Redesigning a nanobody against a bacterial CHC2 zinc finger protein

The surface this nanobody covered was a patch of short strands, edged by loops and helical segments, on a bacterial CHC2 zinc finger domain-containing protein. It offered a mix of aromatic rings, glycines and charged side chains.

The target sequence: KSPIEEIIGEHVQLRNSGGGNLKGICPFHDEKSPSLSVSPPRGLYYCFGCQAGGDVTRFLRDIEHLDFSEAVERLASRANITLR

The starting nanobody: QVQLQESGGGLVQPGGSLRLSCAASGFTFDYYWMGWFRQAPGKEREFVAASEYRSGATNYADSVKGRFTISTDNAKNTVYLQMNSLNSGDTAVYYCAAIVYDPYYPGGGRFRNYWGQGTQVTVSS

A model of the two together, with the target as the first chain:
């Protein structure tokens, strides 16, 4: 599976919503309805409720409060384990 | 340069139907989603429905699921919203949105949202 599905899935319960997309409750704002959409083929997420979105690096920066280089390092460490 | 033009709003009785249209122009790159948000007086703009470019995947707010249907004509860059079984809670200005991913933004790609001017839908009591 793509890194974005795995990484976001550690923070958000994701369910299939058709068309290759996953849906879940956005972790970046308070809401009752799932408004987070994740596209593994595109490697992108977007929240219709608060308009947060981006690639997996952006997600890590926002959810773990990392800067860009820290998020890249986190992703590189993960990829080194699986794709080296 | 991106322009979104809504049409189809109006006054309708409870239980009635309307079909909104939104034509988009001026894109130099693929949009990711096109869809609809709405804003009632004194409330925040809320998501209604969206369709993903190319895949045709759809997403609906819970409050409209089963009553509203989004569809697209990608050759014309046009999105439609068929609204059935309207009730007073659907009264709002409806805004067309194009949600575009800009992969060339410094520091990593970002989404940009483009908005139309809005079309009023009023469900009279």
């Amino acid at each position: 599976k793509s890194p974005i599905e795995e990484i976001i899935g550690e923070h958000v319960q994701l369910r299939n919503s058709g068309g290759g997309n996953l849906k879940g409750i956005c972790p970046f704002h308070d809401e009752k309805s799932p408004s987070l959409s994740v596209s593994p083929p595109r490697g992108l997420y977007y929240c219709f409720g608060c308009q947060a979105g981006g690639d997996v690096t952006r997600f890590l920066r926002d959810i773990e409060h990392l800067d860009f280089s820290e998020a890249v390092e986190r992703l590189a460490s993960r990829a080194n384990i699986t794709l080296r | 340069q991106v322009q979104l033009q809504e049409s189809g709003g109006g006054l309708v009785q409870p239980g009635g139907s309307l079909r909104l249209s939104c034509a988009a122009s001026g894109f130099t790159f693929d949009y990711y989603w096109m869809g609809w948000f709405r804003q009632a007086p004194g409330k925040e703009r809320e998501f209604v429905a969206a369709s993903e470019y190319r895949s045709g995947a759809t997403n609906y707010a819970d409050s409209v699921k089963g009553r509203f249907t989004i569809s697209t004509d990608n050759a014309k860059n046009t999105v439609y919203l068929q609204m059935n079984s309207l009730n007073s809670g659907d009264t709002a200005v409806y805004y067309c949105a194009a949600i575009v991913y800009d992969p060339y933004y410094p520091g990593g790609g970002r989404f940009r949202n483009y908005w139309g001017q809005g079309t009023q839908v009023t469900v009279s009591s």

All structures and binding changes here were computed, and none was confirmed by measurement. Residues are numbered sequentially along each chain, not by an antibody scheme. Each step was compared with the running best, initially the starting nanobody.

Step 1 combined Trp33Ile, Glu52Phe and Tyr101Met, and the predicted effect on binding was strongly unfavorable. In the starting binder, Trp33 in CDR1 rested on the target's Phe48. Glu52 in CDR2 made a hydrogen bond to target Asn21 and a salt bridge to Arg42, and Tyr101 in CDR3 lay against target Leu44 and Gly54. The variant could not be placed reliably on the target. It had given up aromatic rings and a charge together, so no single replacement could be blamed, and all were dropped.

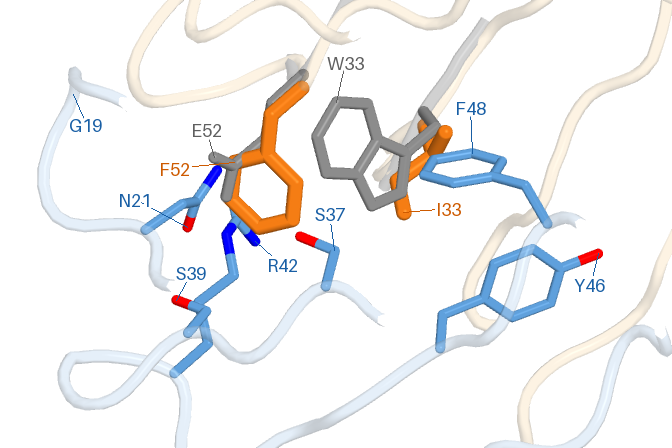
Glu52Phe and Trp33Ile overlaid on the earlier pose near target Asn21, Arg42 and Phe48, with old side chains gray, new ones orange and target residues blue. Each close-up shows one of several predicted models, with close polar atoms joined by dashes; the description keeps to bonds found in a majority of the models.

Step 2 was Ile99Tyr, in CDR3, and the short version was likely much worse binding. Isoleucine had nestled against the target's Tyr46 and Phe48. Tyrosine kept Tyr46 and hydrogen-bonded to the backbone of target Gly53, but lost Phe48. The new polar bond was apparently a poor trade for that hydrophobic contact, and Ile99 stayed.

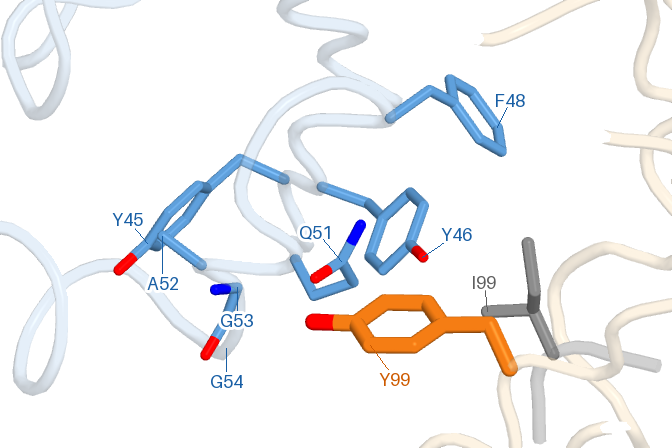
Ile99Tyr beside target Tyr46, Phe48 and Gly53.

In step 3, grafting Ile99Phe onto the running best left its predicted grip about the same. Like isoleucine, phenylalanine touched both Tyr46 and Phe48 of the target, which suggested that a ring was acceptable here if it preserved that packing. Elsewhere, binder Tyr31 met target Arg42 and binder Gly109 bonded to target Asp55, without a clear net benefit. The replacement was not kept.

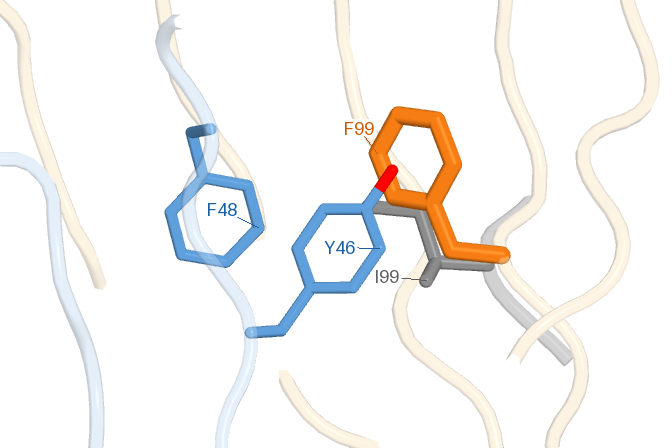
Ile99Phe with target Tyr46 and Phe48.

Step 4 swapped in Ile99Thr, and the nanobody ended up a weaker binder in the prediction. The smaller, more polar threonine reached target Tyr46 but not Phe48, again pointing to the value of that contact. A new hydrogen bond from the backbone of binder Pro106 to target Arg58 evidently did not compensate, and the starting design remained the running best.

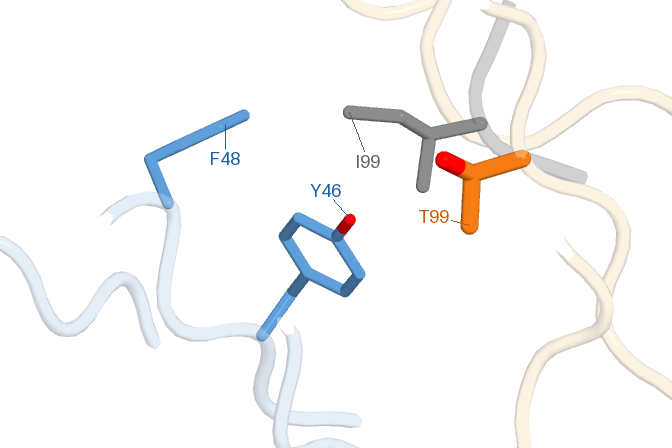
Ile99Thr with target Tyr46 and Phe48.

For step 5's Arg110Asp variant, binding probably persisted about unchanged. This CDR3 arginine had only grazed the target's Arg58, and aspartate merely brushed Arg58 and Gly53. An acid near an arginine can be attractive, but no salt bridge formed, perhaps because the side chains hardly met. Arg110 was retained.

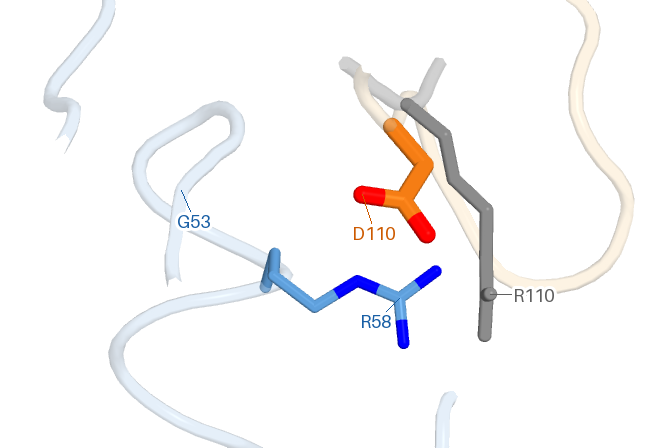
Arg110Asp near target Gly53 and Arg58.

Step 6, Phe111Tyr in CDR3, was computed to be favorable for binding. Phenylalanine had covered the target's Leu44, Tyr46, Gly53 and Gly54, and tyrosine covered much the same area, with Tyr45 in place of Leu44. Glycines leave the backbone exposed, which may suit a flat ring with a polar tip, although no hydrogen bond from the new hydroxyl appeared. Binder Tyr31 also settled against target Arg42, while binder Glu52 lost its salt bridge to it. This design became the running best.

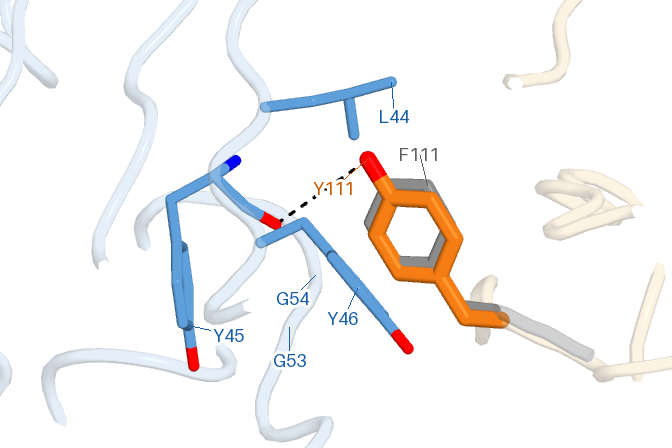
Phe111Tyr among target Leu44, Tyr45, Tyr46, Gly53 and Gly54.

Step 7 tried Ile99Val, which meant likely much worse binding. Isoleucine had spanned the target's Tyr46 and Phe48, whereas the valine variant had no dependable binding position. A side chain one carbon shorter may have failed to bridge those rings, but the contacts did not explain why the penalty exceeded threonine's. Valine was discarded.

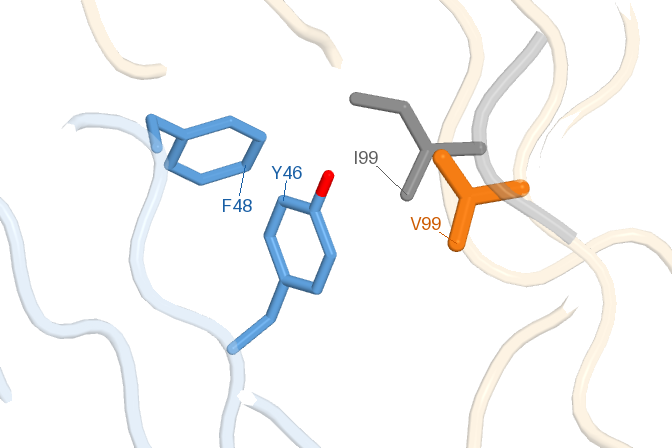
Ile99Val beside target Tyr46 and Phe48.

In step 8, putting Glu52Thr into the running best greatly loosened its modelled grip. Even without its salt bridge, the glutamate had been hydrogen-bonded to the target's Asn21. No trustworthy complex emerged with threonine, which plausibly lacked both the reach for Asn21 and the charge to complement nearby Arg42. Glu52 stayed.

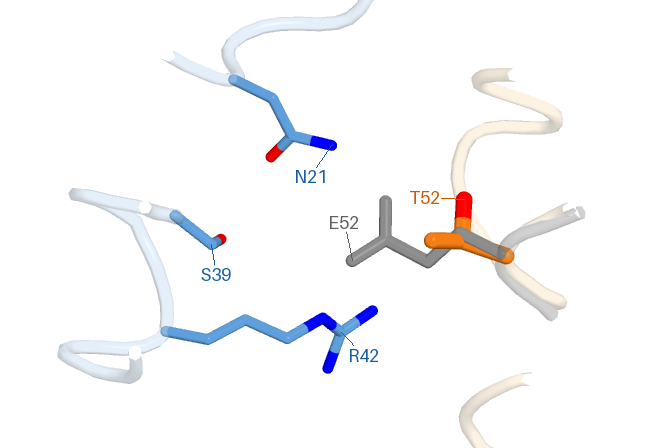
Glu52Thr overlaid on the earlier pose, with target Asn21, Ser39 and Arg42.

Step 9 brought in Tyr31Asn, in CDR1, and the nanobody came out as a stronger predicted binder. Tyrosine had leaned on the target's Arg42 and Leu44. Asparagine kept the Leu44 contact and hydrogen-bonded to Arg42, a natural role for an amide oxygen. Binder Glu52 regained its salt bridge to Arg42 and binder Trp33 picked up target Ser37, although binder Tyr111 slipped off target Gly54. The smaller residue may have let polar partners gather more comfortably around the arginine. It was carried forward.

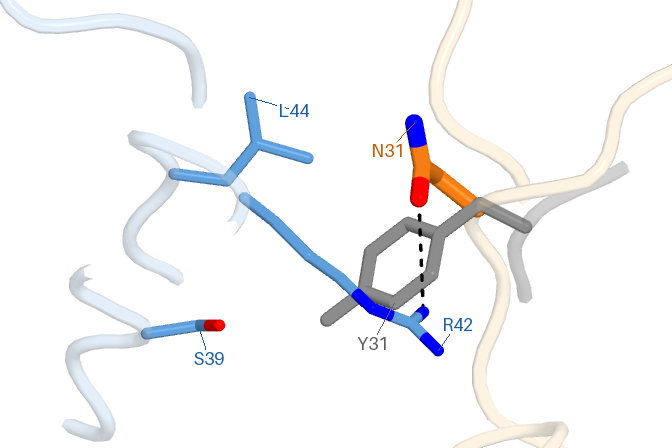
Tyr31Asn with target Ser39, Arg42 and Leu44.

With step 10's Tyr53Asn, Arg54Gly and Arg110Lys, binding probably improved. In CDR2, position 53 kept its backbone hydrogen bond to target Arg42, and position 54 still only skimmed that residue. In CDR3, Arg110 had by now put its positive charge close to the target's Arg58. Lysine, though also positive, packed against Arg58, as did binder Tyr105. Less crowding of arginines against arginines was a plausible explanation, but no replacement was tested alone. All three entered the running best.

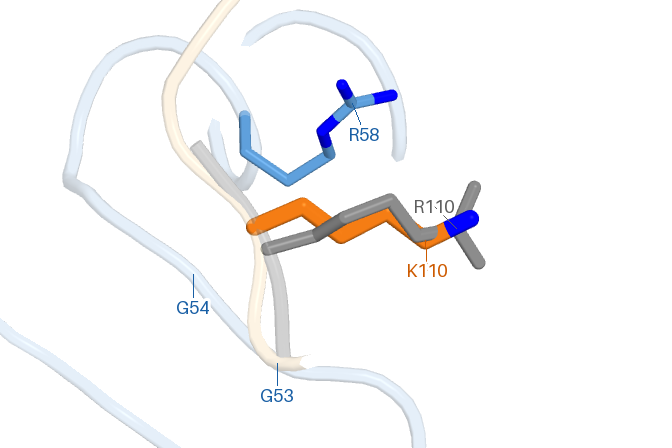
Arg110Lys near target Gly53, Gly54 and Arg58.

Step 11, Tyr111His, was predicted to be roughly neutral for binding. Histidine kept tyrosine's packing on target Tyr46 and Gly53, along with the backbone bond to Gly53. It gave up packing on Leu44 and Tyr45, but touched Gly54 and hydrogen-bonded to the backbones of Tyr45 and Gly54. Polar gains seemed to balance the lost packing, and Tyr111 stayed.

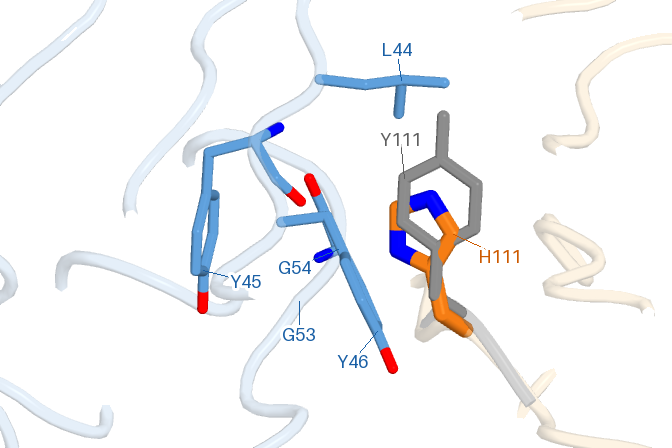
Tyr111His among target Leu44, Tyr45, Tyr46, Gly53 and Gly54.

Step 12 joined Glu52His, Tyr101Thr and Lys110Tyr, and the verdict was likely far worse binding. Glu52 had engaged the target's Asn21 and Arg42, and Lys110 its Arg58. Tyr101 had stretched across target Leu44, Gly54 and Asp55, hydrogen-bonding to the aspartate. The variant found no convincing placement. Losing the acid or the long ring could each have mattered, but the effects could not be separated, and the set was rejected.

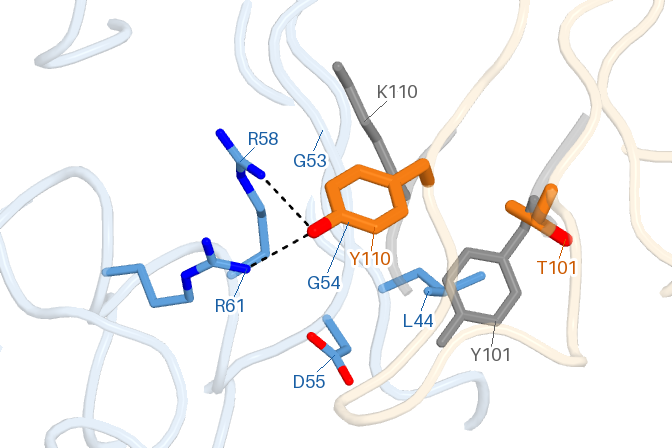
Tyr101Thr and Lys110Tyr near target Leu44, Gly54, Asp55 and Arg58.

In step 13, adding Asp30Ser, Trp33His and Asn53Trp loosened the expected grip. Binder position 30 stayed at the fringe of target Arg42, and position 53 kept its backbone bond to that arginine. Histidine at 33 still met target Phe48 but lost tryptophan's contact with Ser37. The smaller ring was one possible cause, as were the lost negative charge and the added bulk near Arg42. None was adopted.

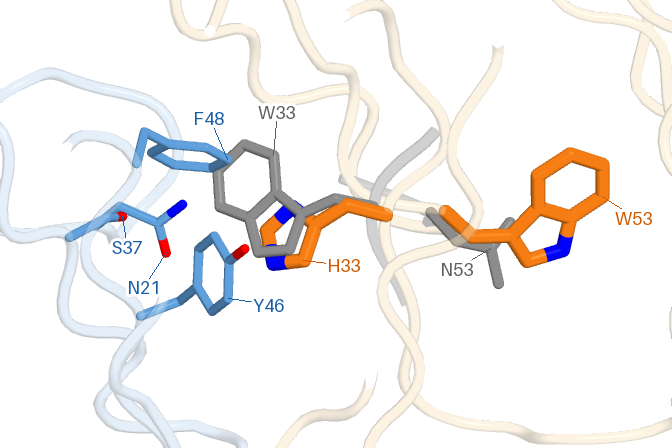
Trp33His and Asn53Trp with target Asn21, Ser37, Tyr46 and Phe48.

Step 14 swapped in Gly109Ser, giving a weaker predicted binder. This CDR3 glycine had used its backbone to hydrogen-bond with both the backbone and side chain of target Asp55. Serine scarcely reached Asp55, binder Tyr101 lost its hold there too, and binder Tyr105 left target Arg58. Glycine allows backbone shapes that other residues resist, so the loop probably depended on it to sit closely. Gly109 was kept.

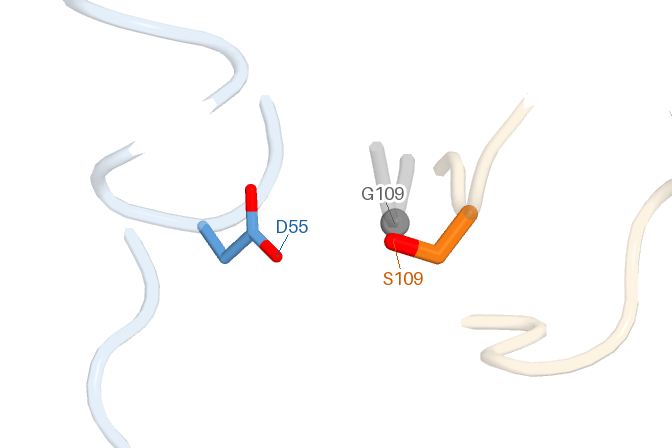
Gly109Ser beside target Asp55.

For the Glu52Tyr variant of step 15, binding probably deteriorated. Tyrosine still lay against the target's Arg42, but the salt bridge and the hydrogen bond to Asn21 were gone. So were the bonds from binder Asn53 to target Arg42 and from binder Asp62 to target Ser33. Packing alone appeared to be no substitute for the carboxylate, and the running best stood.

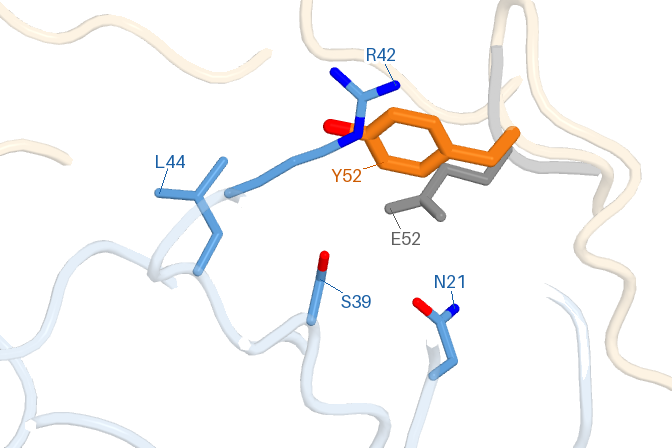
Glu52Tyr with target Asn21, Ser39, Arg42 and Leu44.

Step 16 tried Ile99Thr on the updated running best, and the computed effect was unfavorable for binding. As before, threonine held target Tyr46 and let go of Phe48. The changes elsewhere had apparently not made that contact dispensable, so isoleucine remained.

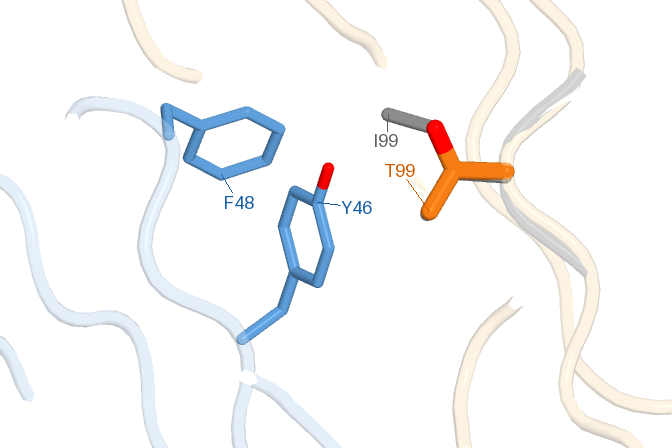
Ile99Thr next to target Tyr46 and Phe48.

The overall best was the design from step 10, carrying Tyr31Asn, Tyr53Asn, Arg54Gly, Arg110Lys and Phe111Tyr. It was predicted to bind far better than the starting nanobody.

Its sequence: QVQLQESGGGLVQPGGSLRLSCAASGFTFDNYWMGWFRQAPGKEREFVAASENGSGATNYADSVKGRFTISTDNAKNTVYLQMNSLNSGDTAVYYCAAIVYDPYYPGGGKYRNYWGQGTQVTVSS

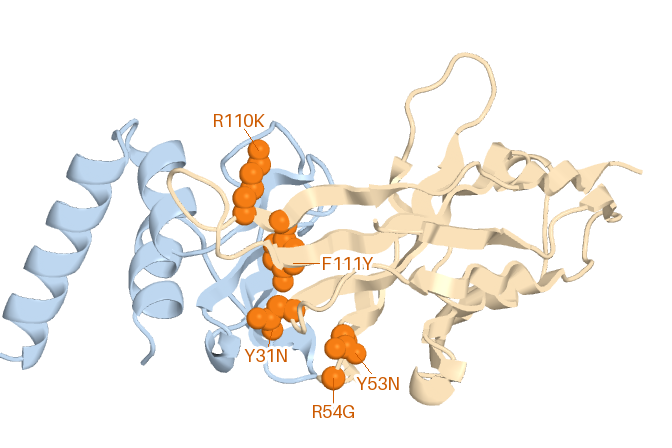
The whole final complex, with the target pale blue, the binder pale orange and side chains that differ from the start as orange spheres.

Taken together, the predictions favored a hydrophobic center over the target's Tyr46 and Phe48. Binder position 99 needed a nonpolar side chain that reached both, with isoleucine and phenylalanine about equal, while binder Trp33, Phe47 and Ala50 also surrounded Phe48. At binder position 111, a ring with a polar group did best, with tyrosine ahead of phenylalanine and histidine about level with tyrosine.

Around that center, the predictions favored polar partners: binder Glu52 for target Asn21 and Arg42, binder Asn31 for Arg42, and binder Gly109 for target Asp55. Keeping the binder's Trp33 and Tyr101, and using Asn53, Gly54 and Lys110 near the target's arginines, also looked preferable, though that evidence came only from combined replacements. The choices to avoid were threonine, valine or tyrosine at binder position 99, giving up the glutamate at 52, and adding even serine's small side chain at 109.